# Nanobody substitutions against a DUF721 domain-containing protein

The target is a DUF721 domain-containing protein from Flavobacteriia.

Target sequence: MMKRKDNQLSLGDAIKHMISDLGMEDKILSVQIEEIFVEMMGAYIMKYVESISVQKQVLFIRINSPELRNELQYGKSKIIAHINEEIGKEYLKDVKFN

Starting nanobody, numbered sequentially along the chain: EVQLLESGGGEVQPGGSLRLSCAASGSDFSKYLMSWYRQAPGKQREWVSTIFPAGIKYYAESVKGRFTISRDNAKNTLYLQMSSLRAEDTAVYYCARLYPYNADSPDSVDYWGQGTLVTVKP

Folding the sequences together gives this model.
């Protein structure tokens, strides 16, 4: 039994499927995740953030304050849940603080 | 439903001390950043201090060294110990629960208390 797309795709839908198939969705989501993280942390916390990157559905944050790193590690699951809720899908699997 | 109730305000002489309390109910208090804000007559509400769930603290420059924020997660209570009080500290003080982590903006406050008045008189 072959899987069929009985709904005809609009041009916009076809482009969206092509973006997902080519991995462009991951790049778009990475930008969104970084923006959401910056907004949710605010100016005070961002002073201590040296770098932000997303790779393989994991958000990597380098922080130059051991105390703040510990606080954010304590709230890791809340951070993941908030970001996934904002992007509308269960995409981010983990956050690592270094 | 989350409710925040401040207490401990009152009149005090310059150089005096007060301790404010904020009792939280209907929430997972221990999971949230908590803040104190204040509003003097005719002014905008301004940030005073924030404390993280595990206890890291930070303060507005105007109160640093004079005020100490603390929390008791077992009692769902936030505190502000104020010392060396000055006339410019006269304001209504508000307890605030934050979500997510942005402590510098009132837009990050998801619940406000009713406020408690602190008056520093000459």
């Amino acid at each position: 039994m072959m899987k069929r797309k009985d709904n005809q795709l609009s041009l916009g839908d076809a482009i969206k499927h092509m973006i997902s198939d080519l991995g462009m969705e991951d790049k778009i989501l990475s930008v969104q995740i970084e923006e959401i993280f910056v907004e949710m942390m605010g100016a005070y916390i961002m002073k201590y953030v040296e770098s932000i990157s997303v790779q393989k559905q994991v958000l990597f944050i380098r922080i130059n304050s051991p105390e703040l790193r510990n606080e954010l590690q304590y709230g890791k699951s809340k951070i993941i849940a908030h970001i996934n809720e904002e992007i509308g899908k269960e995409y981010l699997k983990d956050v690592k603080f270094n | 439903e989350v409710q925040l109730l401040e207490s401990g305000g009152g009149e005090v002489q310059p150089g005096g001390s007060l301790r404010l309390s904020c009792a939280a109910s209907g929430s997972d208090f221990s999971k949230y950043l908590m803040s104190w804000y204040r509003q003097a007559p005719g002014k905008q509400r301004e940030w005073v201090s924030t404390i993280f769930p595990a206890g890291i603290k930070y303060y507005a420059e105007s109160v640093k060294g004079r005020f100490t924020i603390s929390r008791d997660n077992a009692k769902n209570t936030l505190y502000l110990q104020m010392s060396s009080l000055r006339a410019e500290d006269t304001a209504v003080y508000y307890c605030a629960r934050l979500y997510p982590y942005n402590a510098d903006s009132p837009d990050s406050v998801d619940y406000w208390g009713q406020g408690t008045l602190v008056t520093v008189k000459p």

All structures and outcomes here are computed predictions that no measurement has verified.

## Trial 1

Q: The starting nanobody is the first parent sequence. What do F52->Y and I56->K in its CDR2 do?

A: The variant is a poorer predicted binder. It adds a hydroxyl and a positive charge at two hydrophobic positions, but neither design docks reliably, so contacts cannot explain the loss.

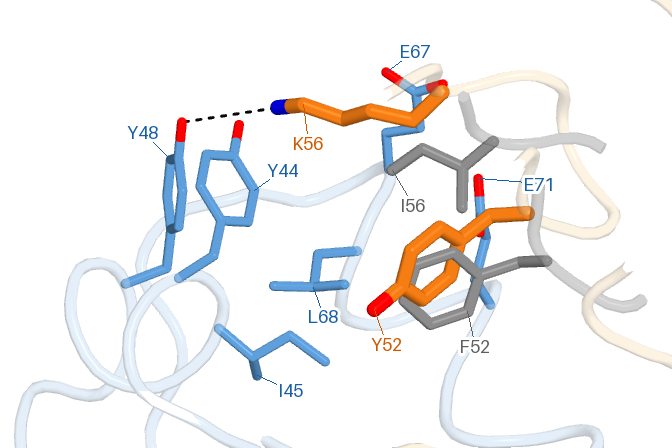
F52->Y and I56->K near target Y44, I45, Y48, E67, L68 and E71, with old side chains gray, new ones orange and target residues blue. The close-ups each come from a single predicted structure, whose polar contacts are dashed; some don't hold up in repeat predictions, and the text doesn't count them.

## Trial 2

Q: How does I56->V fare together with Y101->D in CDR3?

A: The pair underperforms in silico and is dropped. One side chain shortens, and an aromatic ring gives way to a small acid. With the pose uncertain, either could be responsible.

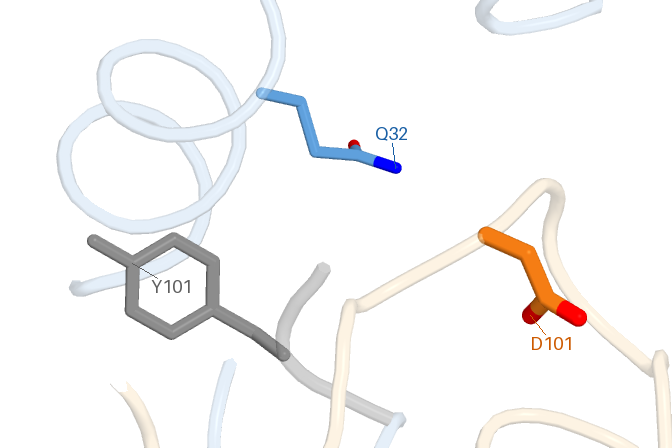
Y101->D near target Q32, with the old binder overlaid on the new pose.

## Trial 3

Q: What happens with F52->Y alone?

A: It is predicted to diminish binding, so F52 stays. The added hydroxyl is unfavorable by itself, although there is no dependable interface to show why.

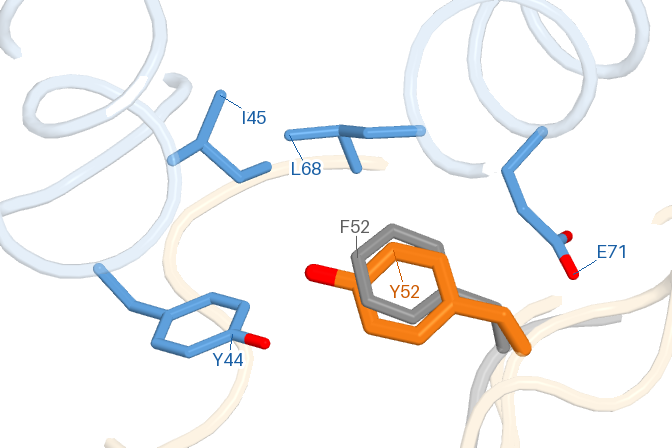
F52->Y beside target Y44, I45, L68 and E71.

## Trial 4

Q: What is the effect of N102->V in CDR3?

A: The result is a poorer predicted binder than the parent sequence. Branched valine may restrict a loop shape that asparagine allows, but the unsettled pose leaves this a guess.

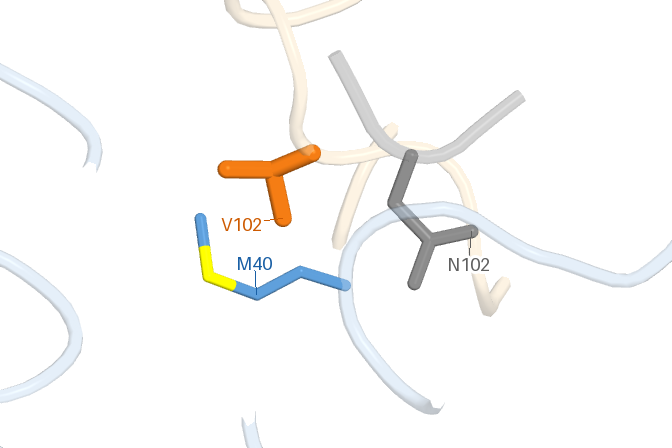
N102->V near target M40, with the old binder overlaid on the new pose.

## Trial 5

Q: How does N102->E do at the same position?

A: It also underperforms in silico, and N102 is retained. Neither a hydrophobic side chain nor a longer, acidic one improves on the amide, and no trustworthy contacts give a reason.

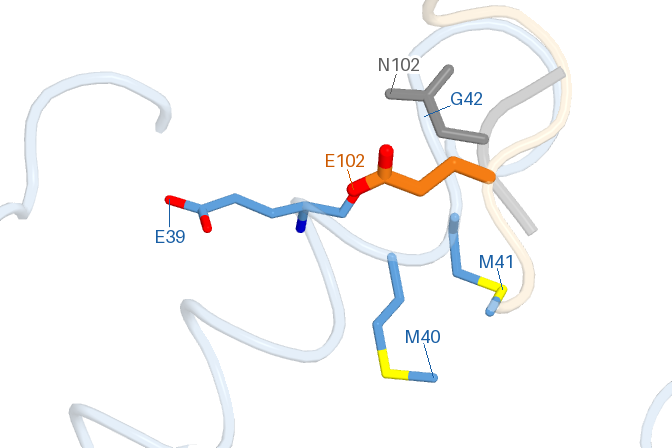
N102->E beside target E39, M40, M41 and G42.

## Trial 6

Q: What follows from P53->E in CDR2 with Y101->L in CDR3?

A: Together they are predicted to diminish binding and are set aside. They remove proline's backbone constraint and tyrosine's ring, but the binder's placement is too doubtful to interpret either.

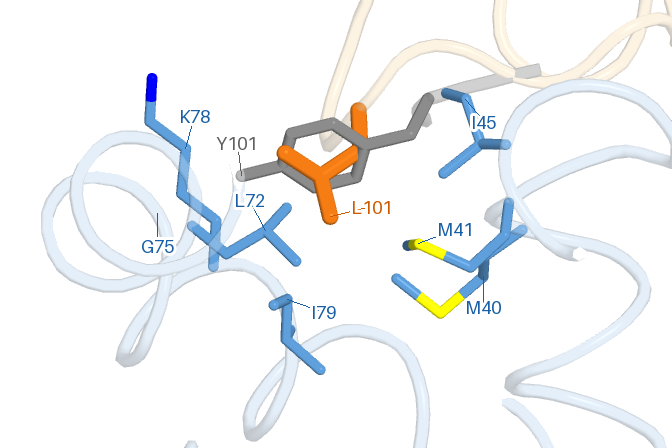
Y101->L among target M40, M41, I45, L72, G75, K78 and I79.

## Trial 7

Q: How does Y58->F in CDR2, combined with Y101->K, compare with the parent sequence?

A: This is a poorer predicted binder, again without a reliable pose. Every variant replacing binder Y101 has lost ground, which suggests that its ring matters, though each carries a second substitution.

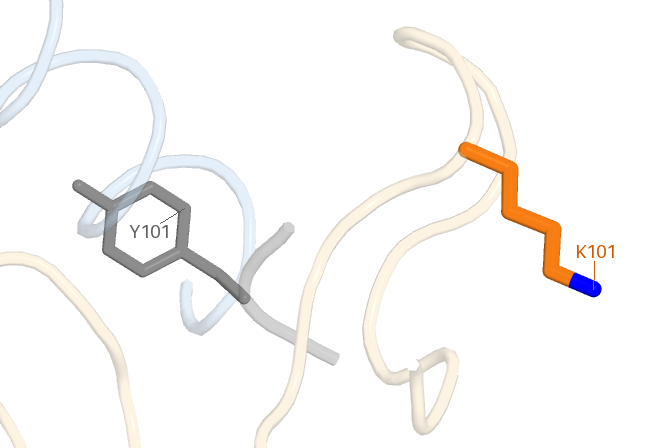
Y101->K with the old binder overlaid on the new pose and no target residue close enough to draw.

## Trial 8

Q: What do F52->L in CDR2 and Y99->Q in CDR3 do?

A: They underperform in silico, leaving the parent sequence unchanged. Each loop loses an aromatic ring, but the docking is too uncertain to assign a cause.

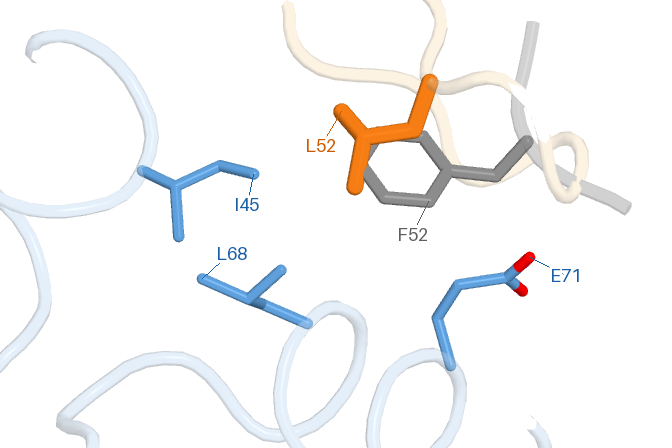
F52->L beside target I45, L68 and E71.

## Trial 9

Q: What comes of the neighboring CDR2 substitutions A54->L and G55->T?

A: They are predicted to boost binding greatly, and the variant becomes the parent sequence. The binder, previously without a reliable placement, now takes a defined pose. Its L54 lies against target N70, E71 and Y74, while the backbones of L54 and T55 both hydrogen-bond to target E71.

Leucine plausibly covers helix surface that alanine cannot reach, helping to seat the loop around the glutamate. Because the substitutions arrive together, this trial credits only the pair.

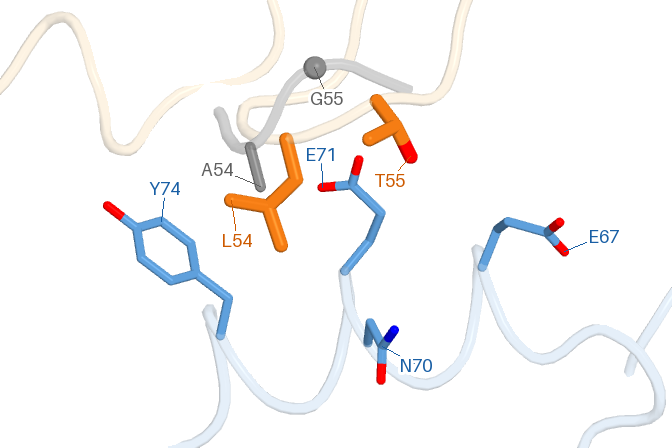
A54->L and G55->T beside target E67, N70, E71 and Y74.

## Trial 10

Q: How does the new parent sequence respond to I56->T in CDR2 and A103->I in CDR3?

A: The variant outperforms it in silico, and both substitutions are carried forward. Binder I56 touches target Y44, E67, L68 and E71. The smaller T56 gives up Y44 and L68 but keeps the backbone hydrogen bond to E71 and adds one through its hydroxyl. Binder I103 reaches target Y44, whereas A103 has no lasting contact.

Elsewhere, framework W47 meets target Y44 and binder Y58 meets target Y48, while binder F52 loses target Y44 and binder Y101 loses target I45. The gain may come from matching a hydroxyl to the acid, a hydrophobic side chain to the ring, or both.

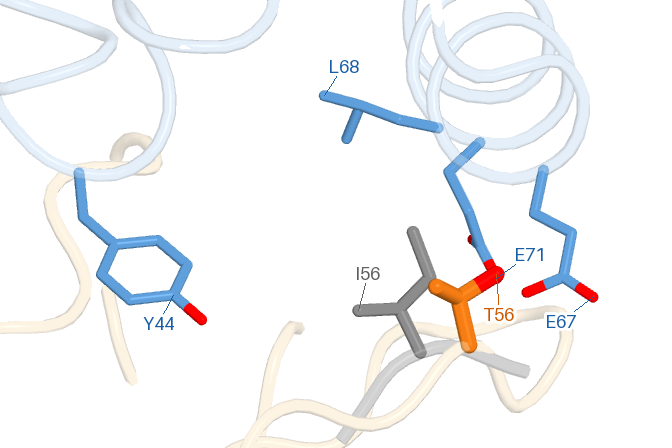
I56->T beside target Y44, E67, L68 and E71.

## Trial 11

Q: What is the outcome of P53->N with L54->F in CDR2?

A: The variant is a far poorer predicted binder and is discarded. Binder N53 touches target Y74, as proline does, and adds a backbone hydrogen bond to target E71. Binder F54 keeps leucine's contacts with target E71 and Y74 but loses N70. In CDR3, Y101 loses its backbone hydrogen bond with target M40.

These modest changes do not fully explain so large a drop. Losing proline's rigidity or accommodating a bulky ring may disturb how the loops sit.

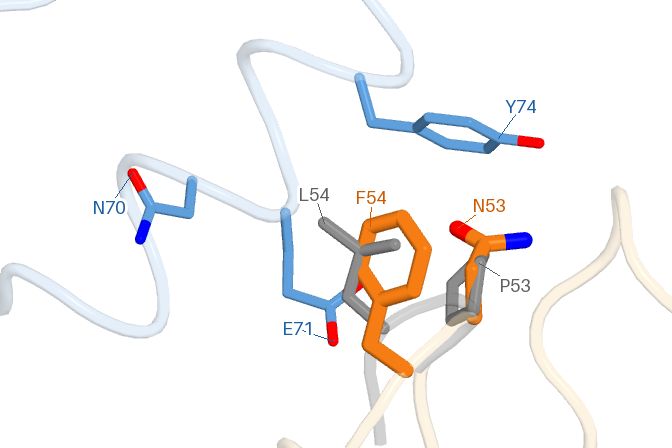
P53->N and L54->F beside target N70, E71 and Y74.

## Trial 12

Q: What happens when T55->G and N102->G put a glycine in each of these loops?

A: Predicted binding is about the same, and the parent sequence stays. Binder G55 preserves the backbone hydrogen bond to target E71. Binder G102 loses asparagine's packing against target M41 and G42, but its backbone bonds to M41 as well as M40. Binder L54 loses target N70, and binder Y101 loses its backbone bond to target M40.

Both positions seem to work mainly through their backbones, which points tentatively to L54 as the main contributor in trial 9. The N70 and M40 losses also occur in trial 11, so they are unlikely to explain that drop alone.

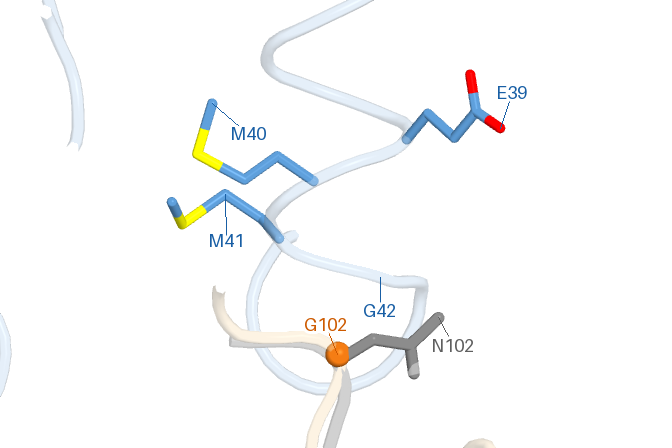
N102->G beside target E39, M40, M41 and G42.

## Trial 13

Q: What does P100->T in CDR3 do by itself?

A: It gives a better predicted binder, which becomes the parent sequence. Binder P100 rests against target M40 and H82, while T100 keeps only M40, and binder Y99 loses target K78. In exchange, binder N102 gains a backbone hydrogen bond with target M41.

Removing proline may let CDR3 align better with the target's main chain, which would seem to be worth more than the lost packing.

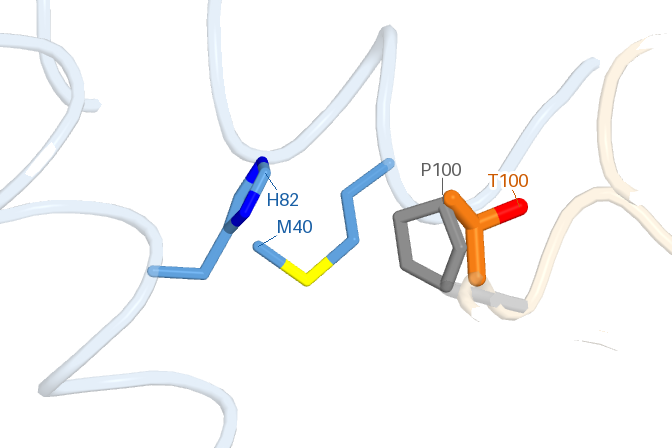
P100->T beside target M40 and H82.

## Trial 14

Q: How do T56->I and T100->H fare together?

A: They are predicted to diminish binding sharply, so both threonines stay. Binder I56 adds contact with target E67 and L68 and keeps the backbone bond to E71, but it cannot make threonine's side-chain hydrogen bond. Binder H100 touches target H82 as well as M40. Binder N102 gains contact with target M41 and a hydrogen bond to the backbone of target E39, while binder I103 loses target I45.

The added contacts do not compensate. The missing hydroxyl, a CDR3 shifted by the larger histidine, or both could account for the loss.

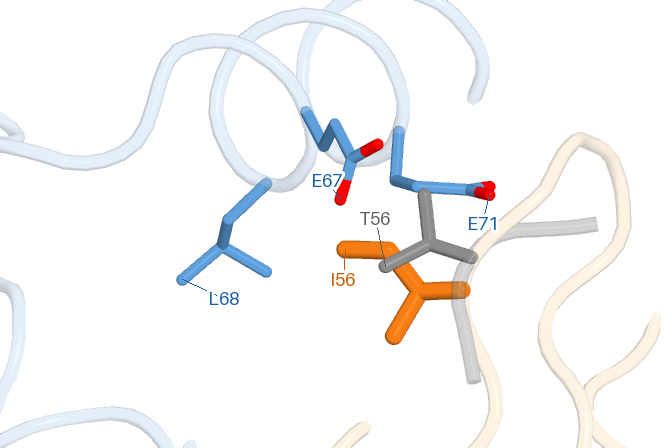
T56->I beside target E67, L68 and E71.

## Trial 15

Q: What is the effect of F52->L with Y58->E in CDR2?

A: The pair underperforms in silico and is not kept. Binder F52 spans target I45, L68 and E71, whereas leucine reaches only E71. Binder Y58 covers target Y44, I45 and Y48, whereas glutamate keeps only Y44, to which it also hydrogen-bonds. Binder D104 loses target Y44 too.

This largely hydrophobic surface probably suits broad aromatic rings, although the two effects cannot be separated.

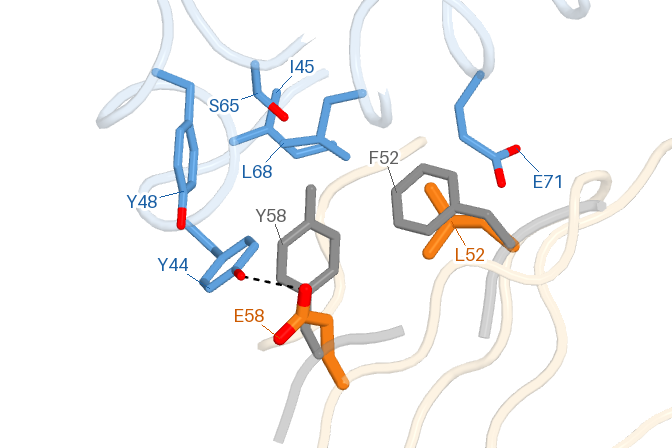
F52->L and Y58->E among target Y44, I45, Y48, S65, L68 and E71.

## Trial 16

Q: What does D104->N in CDR3 change?

A: The variant performs about equally in silico, and D104 is retained. Both side chains lie against target Y44, suggesting that this contact does not need the negative charge.

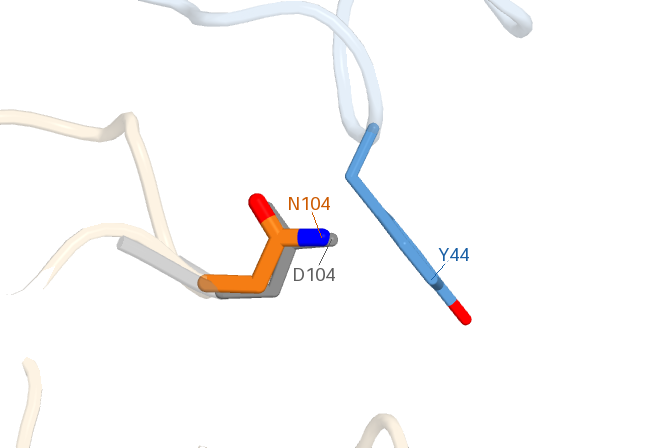
D104->N beside target Y44.

## The resulting design

The best design carries A54->L, G55->T, I56->T, P100->T and A103->I. It is a far better predicted binder than the start, with a confidently modelled interface.

Final sequence: EVQLLESGGGEVQPGGSLRLSCAASGSDFSKYLMSWYRQAPGKQREWVSTIFPLTTKYYAESVKGRFTISRDNAKNTLYLQMSSLRAEDTAVYYCARLYTYNIDSPDSVDYWGQGTLVTVKP

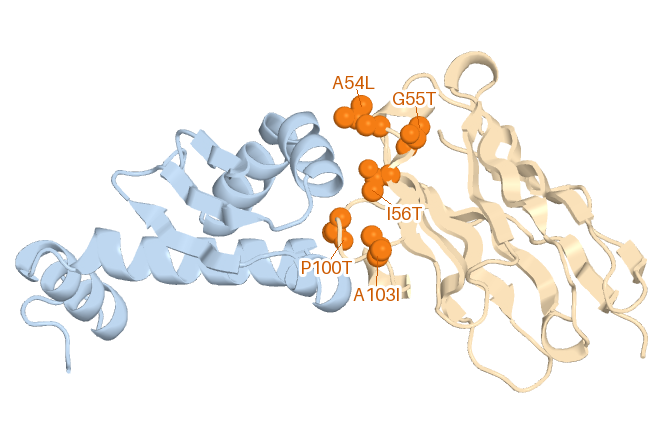
The whole final complex, with the target pale blue, the binder pale orange and side chains that differ from the start as orange spheres.

## What this target wants from a binder

The predictions favor a CDR2 that surrounds target E71 with hydrogen bonds, from the backbone at binder positions 54 to 56 and from a small hydroxyl side chain at 56. Beside these, binder P53 and L54 supply nonpolar contact with target Y74. Aromatic binder residues W47, F52 and Y58 together cover the helical surface formed by target Y44, I45, Y48 and L68.

In CDR3, they favor threonine over proline at 100, and backbone pairing of 101 and 102 with the target's M40 and M41 segment. The ring of binder Y101 sits against target M40, M41, L72 and I79, and hydrophobic binder I103 meets target Y44 and I45. Binder positions 55 and 102 tolerate glycine when changed together, and 104 accepts an acid or an amide.

The models disfavor tyrosine at 52 and valine or glutamate at 102, at least in the starting nanobody. On the evidence of paired substitutions, they also argue against removing the rings at 52, 58 or 101, combining N53 with F54, and combining I56 with H100.